Designing an antibody against a yippee-like protein

The target is protein yippee-like PJ691.02 from Schizosaccharomyces pombe. The site consists mostly of loops, with some helix and strand residues, and mixes charged, polar and hydrophobic side chains.

Target sequence: MGRYYPVHLKSRCYVCAKCKTHLAFKGHLLSHDYRGKNGPACLFKRVENVIEMEPKTEQMSTGRFIVRHIHCCRCHTYIGWKYVSSYEPSQKFKDGHYILEMQDAVLQRDDPEPDDCFIHPPITFLSSSFS

Starting antibody Fv: VH: QITLKESGPTLVKPTQTLTLTCTFSGFSLTDGVTSFSWIRQPPGKALEWLASISEYGEKSYNPSLKSRLTVTKDTSKNQVVLTMTNMDPVDTATYYCARAETLNLFYWGQGTLVTVSS VL: DIQMTQSPSSLSTSVGDRVTITCRASQDINDDLAWYQQKPGKAPKLLIYDADTLASGVASRFSGSGSGTDFTFTISSLQPEDVATYFCQQYFSTPYTFGQGTKLEIK

A model of the two together, with the target as the first chain:
Amino acid sequence: MGRYYPVHLKSRCYVCAKCKTHLAFKGHLLSHDYRGKNGPACLFKRVENVIEMEPKTEQMSTGRFIVRHIHCCRCHTYIGWKYVSSYEPSQKFKDGHYILEMQDAVLQRDDPEPDDCFIHPPITFLSSSFS
Amino acid sequence: QITLKESGPTLVKPTQTLTLTCTFSGFSLTDGVTSFSWIRQPPGKALEWLASISEYGEKSYNPSLKSRLTVTKDTSKNQVVLTMTNMDPVDTATYYCARAETLNLFYWGQGTLVTVSS
Amino acid sequence: DIQMTQSPSSLSTSVGDRVTITCRASQDINDDLAWYQQKPGKAPKLLIYDADTLASGVASRFSGSGSGTDFTFTISSLQPEDVATYFCQQYFSTPYTFGQGTKLEIK
Repeated sequence: MGRYYPVHLKSRCYVCAKCKTHLAFKGHLLSHDYRGKNGPACLFKRVENVIEMEPKTEQMSTGRFIVRHIHCCRCHTYIGWKYVSSYEPSQKFKDGHYILEMQDAVLQRDDPEPDDCFIHPPITFLSSSFS
Repeated sequence: QITLKESGPTLVKPTQTLTLTCTFSGFSLTDGVTSFSWIRQPPGKALEWLASISEYGEKSYNPSLKSRLTVTKDTSKNQVVLTMTNMDPVDTATYYCARAETLNLFYWGQGTLVTVSS
Repeated sequence: DIQMTQSPSSLSTSVGDRVTITCRASQDINDDLAWYQQKPGKAPKLLIYDADTLASGVASRFSGSGSGTDFTFTISSLQPEDVATYFCQQYFSTPYTFGQGTKLEIK
């Protein structure tokens, strides 16, 4: 059984500010109340058309996390990170969710243009996979 | 088909702690994120958002009231609970629980009037 | 905090008339704005979200427009059952805030 949206939620999405590649549906937005390195950021349940980098341990204002930094799959612009694992129990709700920095991911009210990348799950870089 | 109902005391004395329970039934399955919010409305005044808790357990609070508020969710009982400490007569209001889909409050309970007086 | 300011505070007009209510945000909120209808003694009902998207089951005479800071809610042809208080709400950032409301009456 799949979930359904109200009729119009899927018509809105966040796109790469540079190349307009589809990054996330607005319906997958969890919270506006985050900050990235360069300004406001939003937490998302799922993202599309991104490349996940190798995991890194990062200290943030809410605790320590293992994250994967993410880039647009088409233009390779840095766009945010994935929370892989949270060290603090109170922060575990972030695990598996994504941050998009709003400087690099902009809301577009219409569907992506027809020539955008097919929607892909995130592509994960592993050292052995790329060597 | 989705229903929400607030329950708890209707009369509270100043300084006491208010505990309100929202019991929900029926589910609309959605690919979007769901959350529950508590909103209050003093008689004749604007609505004021108090707190929210997402399906993933993320909590958010109105900063002006954060030290007084706690929101929790018990999915096994289909309940969301708001606790508000140190009640004052200015807190007299109708308290609503509401269910959001992607931050939009599609479903509201009927509300419960809580009067705070000596 | 983002302040939401509605205009007018009250409005009295005739069945069949076009009704326009405005909402201004104290800062850019993109299109993260909803419009609600509230009748006396009842909970609010969501009519429009994302500034211009009609909620499921809501009559097509209701519409919304705008983005950024200036938003408009319209009833194309007022019906007797539309007597209510209408208010906007931003969900761009916490605390989520509501306009003070516009009371709509029929002459």

Antibody residues are marked HC (heavy chain) or LC (light chain), and unmarked residues are the target's. Numbering is sequential along each chain. All structures and outcomes here are computed predictions, plausible but untested by experiment.

What happens when the starting design takes HC p.Gly32Val and HC p.Glu58Met? The mutant comes out level in the prediction, so the start remains the running best. HC Gly32 only grazes Gly27, whereas valine lies against Tyr5, Pro6, Leu9 and Gly27. HC Met58 stays against Phe93 but trades glutamate's hydrogen bond to Tyr34 for contact with Ser31. HC Thr102 loses its hydrogen bond to Gly27, so gains and losses may cancel.

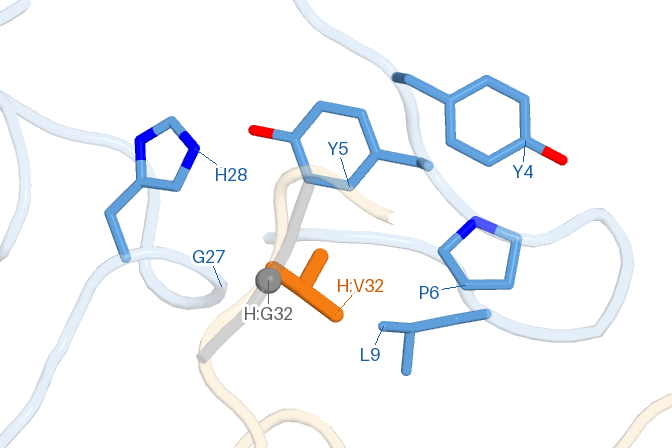
HC p.Gly32Val near Tyr5, Pro6, Leu9 and Gly27, with the old side chain gray, the new one orange and target residues blue. Each close-up shows one of several predicted models, with close polar atoms joined by dashes; the text goes by what most predictions agree on, which may be fewer bonds.

How does HC p.Gly32Val fare with LC p.Tyr91Ser? This pair comes out ahead and becomes the running best. HC Val32 rests on Gly27. LC Tyr91 only brushes Lys26 and His32, while the serine mutant gains a backbone hydrogen bond to His32. A smaller side chain may let that loop settle closer, but neither swap is tested alone.

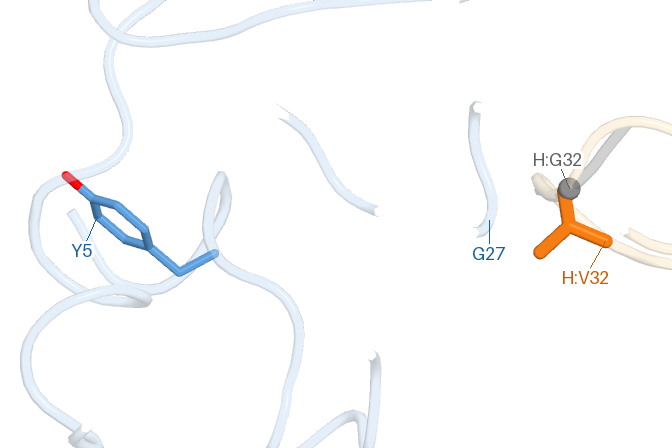
HC p.Gly32Val beside Tyr5 and Gly27.

What does LC p.Thr53Ile do? It ties with the running best and is dropped. Isoleucine has no hydroxyl to maintain threonine's hydrogen bond to Arg12 and leans on Lys10 instead, apparently an even exchange.

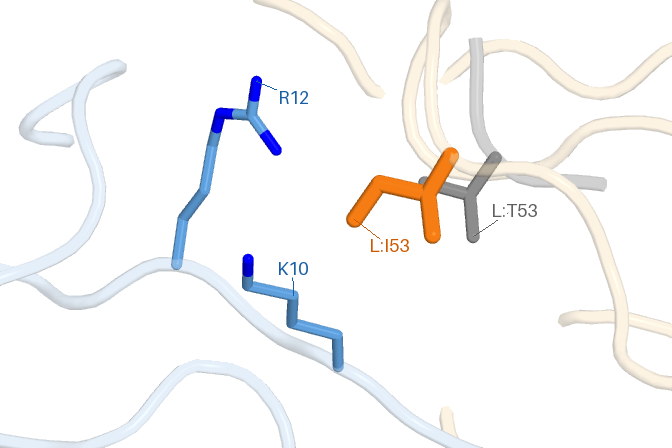
LC p.Thr53Ile with Lys10 and Arg12.

Where do HC p.Ser54Tyr, HC p.Glu58Met and HC p.Leu105Phe leave the design? The prediction hardly moves, and none is kept. HC Tyr54 just reaches Leu30, where serine has no lasting contact. HC Met58 again keeps Phe93 and forfeits the Tyr34 hydrogen bond, and neither side chain at HC 105 engages the target.

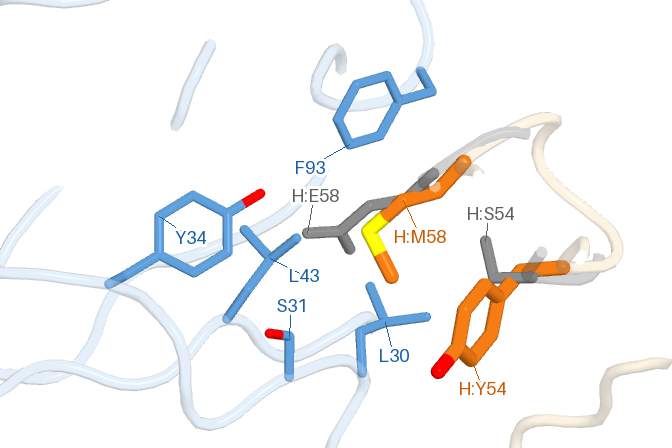
HC p.Glu58Met and HC p.Ser54Tyr near Leu30, Tyr34 and Phe93.

What about HC p.Tyr56Glu with LC p.Asn30Asp? The mutant comes out behind in the prediction and is discarded. The antibody sits differently: where HC Tyr56 lies against Leu30, Lys45 and His97, glutamate hydrogen-bonds to Tyr34 and pairs with Lys94. LC 30 goes from skimming Leu107 to salt bridges with Arg12 and Arg109. The added charges may favor a poorer placement, though their effects cannot be separated here.

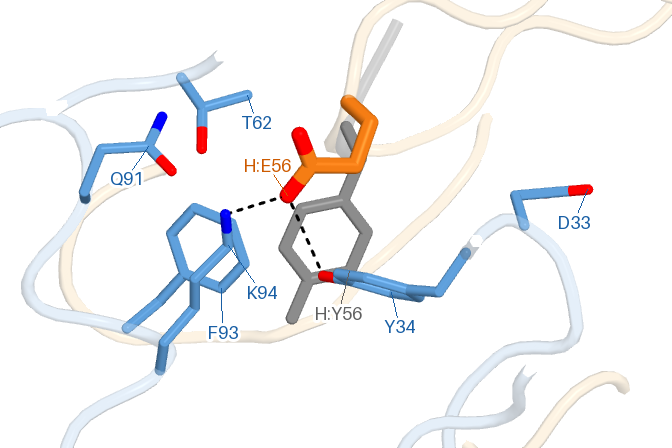
HC p.Tyr56Glu near Tyr34 and Lys94, with the old binder laid onto the new pose.

How does LC p.Ser93Asn compare? It finishes level, and serine stays. The longer amide turns a faint contact with Asp33 into a hydrogen bond, but LC Asp31 and LC Asp52 lose their salt bridges to Arg109, which may offset it.

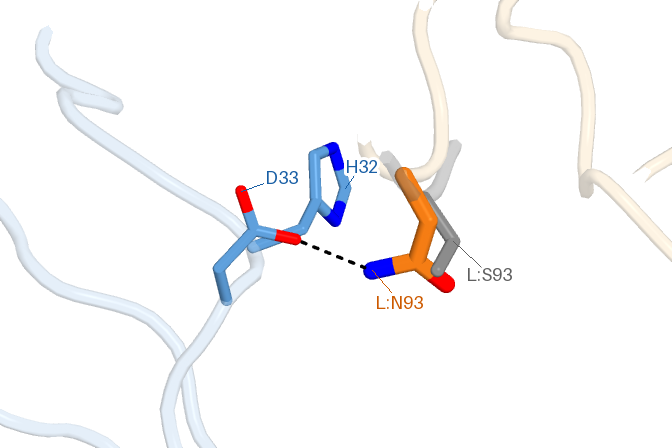
LC p.Ser93Asn beside His32 and Asp33.

What follows from combining HC p.Ser54Phe, HC p.Tyr56Glu and HC p.Glu58Met? The prediction puts this mutant ahead, and all three swaps enter the running best. HC Glu56 preserves tyrosine's contacts with Leu30 and His97 while forming a salt bridge with Lys45. HC Met58 gives up the Tyr34 bond and spreads across Leu30, Ser31 and Phe93, and HC Phe54 adds a light touch on Leu30. Together they plausibly cover a hydrophobic patch and match the positive charge at its edge.

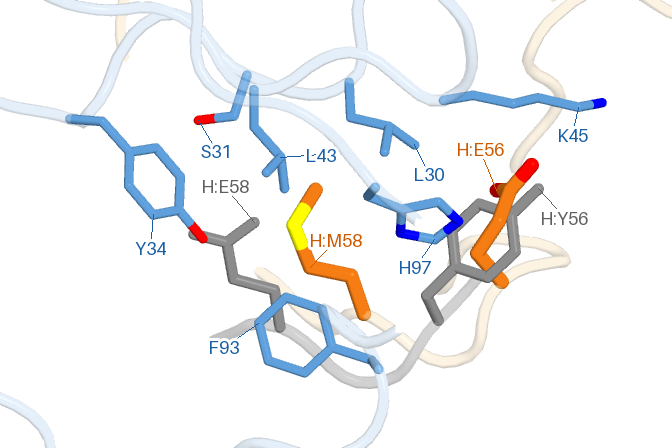
HC p.Glu58Met and HC p.Tyr56Glu among Leu30, Ser31, Lys45, Phe93 and His97.

What is the effect of HC p.Thr30Ser? The result is a tie, so threonine remains. Threonine skirts Tyr4, Pro6 and Lys45, while serine settles against Pro6. The methyl group seems to matter little here.

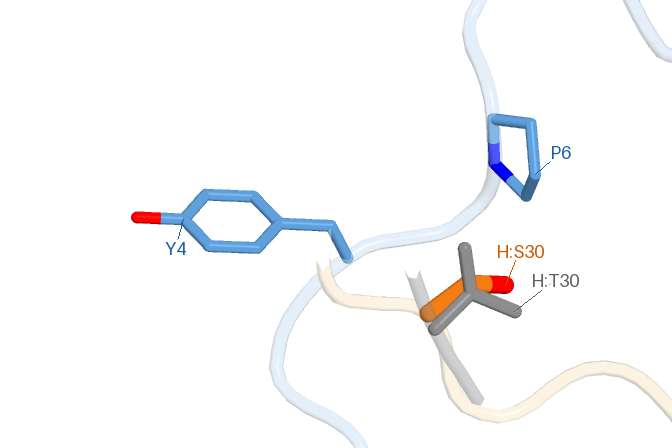
HC p.Thr30Ser with Tyr4 and Pro6.

How does HC p.Leu105Phe fare alone? It comes out neither ahead nor behind and is left out. Neither leucine nor phenylalanine holds a contact with the target, which probably explains the indifference.

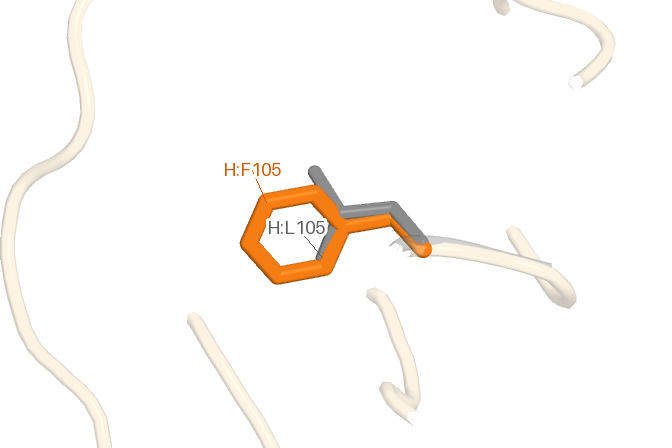
HC p.Leu105Phe, with no target residue near enough to draw.

What does LC p.Thr53Tyr bring? This mutant comes out slightly ahead in the prediction and is the new running best. In this background threonine contacts only Lys10. Tyrosine extends along Lys10, Ser11 and Arg12 and hydrogen-bonds to Asp111, so a broad ring with a polar tip may suit this surface a little better.

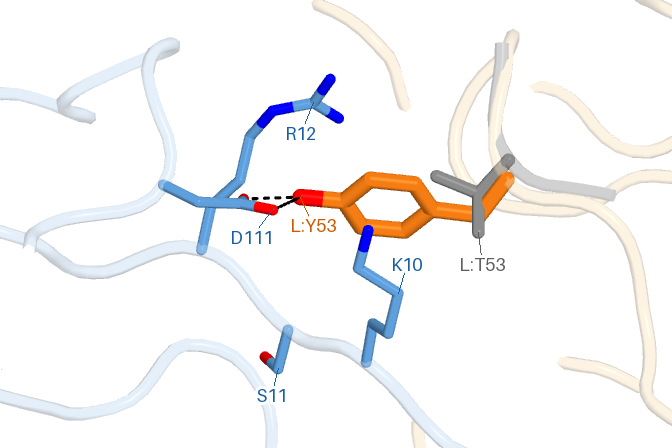
LC p.Thr53Tyr with Lys10, Ser11, Arg12 and Asp111.

Where does LC p.Asn30Asp land by itself? It draws level and is not carried forward. Asparagine has no stable partner, and aspartate only grazes His32. The salt bridges it makes in the earlier, shifted placement do not appear.

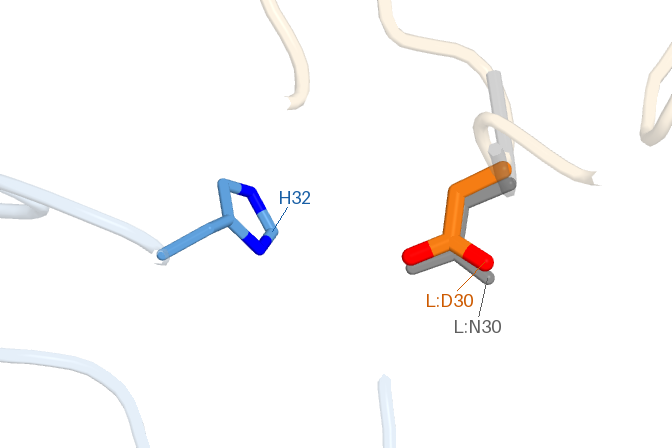
LC p.Asn30Asp near His32.

What happens when HC p.Glu56Tyr restores the original residue? The mutant falls behind, so glutamate stays. Tyrosine still contacts Lys45 and His97, but loses Leu30 and replaces the Lys45 salt bridge with a hydrogen bond. This single swap supports glutamate when HC Phe54 and HC Met58 flank it, probably because of the charge pairing.

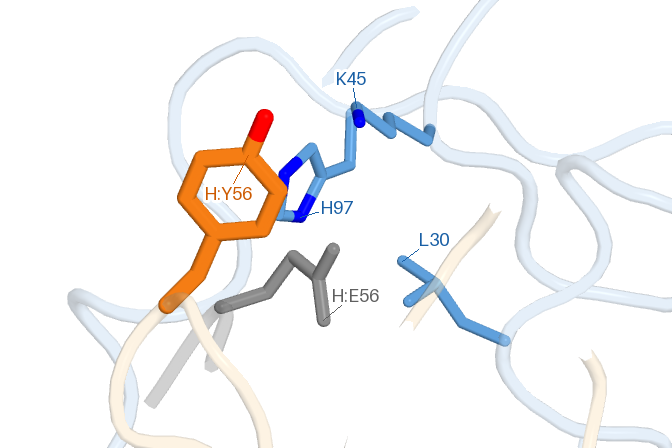
HC p.Glu56Tyr with Leu30, Lys45 and His97.

How do HC p.Val33Thr and LC p.Ser93Tyr perform together? They leave the prediction about where it is, and neither is retained. HC Thr33 keeps valine's backbone bond to Gly27 and contact with Leu30, adding hydrogen bonds to the backbone of Gly27, His28 and Leu29. LC 93 moves from brushing Asp33 to resting on His32. The new bonds may merely repay the cost of taking a hydroxyl out of water.

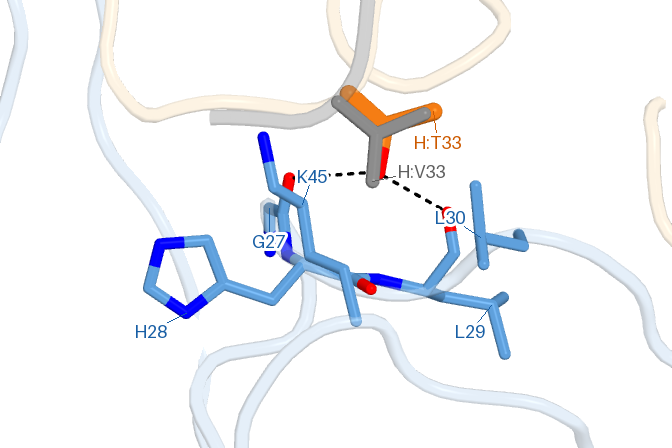
HC p.Val33Thr beside Gly27, His28, Leu29 and Leu30.

What comes of HC p.Val32Asn with LC p.Thr94Tyr? This mutant comes out far behind in the prediction and is set aside. HC Asn32 touches His8 and Gly27 but loses valine's hold on Pro6 and Leu9. LC Tyr94 lies against Asp33 without threonine's hydrogen bond, and the salt bridge from HC Glu56 to Lys45 also goes. A polar amide may fit the hydrophobic spot poorly, but either swap could be responsible.

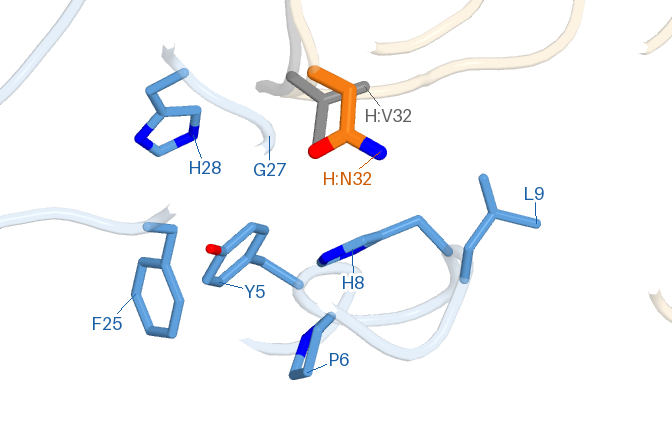
HC p.Val32Asn among Pro6, His8, Leu9 and Gly27.

What about HC p.Leu29Pro with LC p.Tyr53Ile? The pair comes out even, leaving the running best unchanged. HC 29 has no lasting target contact either way. LC Ile53 retains Ser11 and Arg12 but loses Lys10 and the Asp111 hydrogen bond, and the tie suggests that tyrosine's advantage is small.

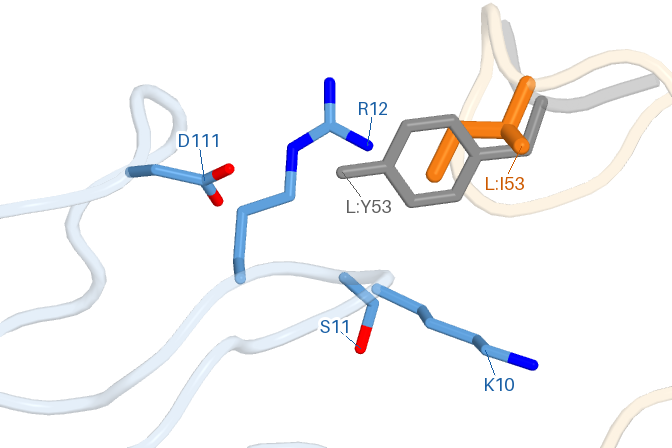
LC p.Tyr53Ile with Lys10, Ser11, Arg12 and Asp111.

The overall best carries HC p.Gly32Val, HC p.Ser54Phe, HC p.Tyr56Glu, HC p.Glu58Met, LC p.Thr53Tyr and LC p.Tyr91Ser. It comes out far ahead of the start in the prediction, with a confidently modelled interface.

Final sequence: VH: QITLKESGPTLVKPTQTLTLTCTFSGFSLTDVVTSFSWIRQPPGKALEWLASIFEEGMKSYNPSLKSRLTVTKDTSKNQVVLTMTNMDPVDTATYYCARAETLNLFYWGQGTLVTVSS VL: DIQMTQSPSSLSTSVGDRVTITCRASQDINDDLAWYQQKPGKAPKLLIYDADYLASGVASRFSGSGSGTDFTFTISSLQPEDVATYFCQQSFSTPYTFGQGTKLEIK

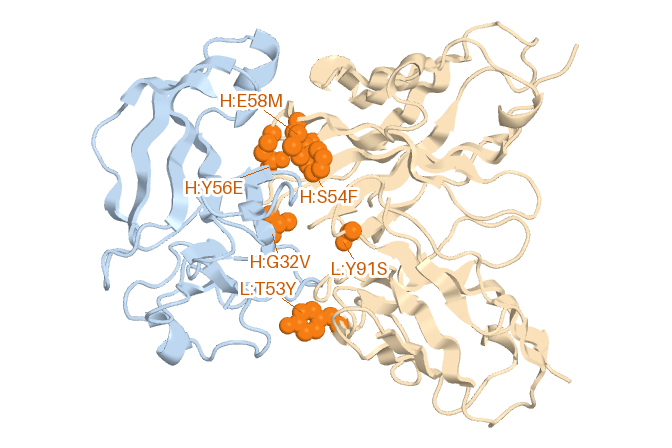
The final complex, with the target pale blue, the binder pale orange and side chains that differ from the start as orange spheres.

The predictions favor a heavy chain that covers two hydrophobic patches. Valine at HC 32 meets Pro6, Leu9 and Gly27, while phenylalanine at HC 54 and methionine at HC 58 gather around Leu30, the methionine also reaching Phe93. These swaps succeed in combinations, so their individual shares are unknown. Alongside HC Phe54 and HC Met58, HC 56 does better as a glutamate paired with Lys45. HC Asp31 pairs with Arg46, and a small branched residue at HC 33 holds the backbone of Gly27.

On the light chain, the favored design keeps aspartates at LC 31, 32, 50 and 52 facing the basic cluster of Arg12, Lys26 and Arg109, though no mutant tests them. It has serine at LC 91, phenylalanine at LC 92 against His32, threonine at LC 94 bonded to Asp33 and, by a slight margin, tyrosine at LC 53. The predictions argue against combining a polar HC 32 with a bulky LC 94, and against paired acidic swaps that shift the antibody's placement. They show little reward for swaps that face away from the target or simply add a hydrogen bond at the rim.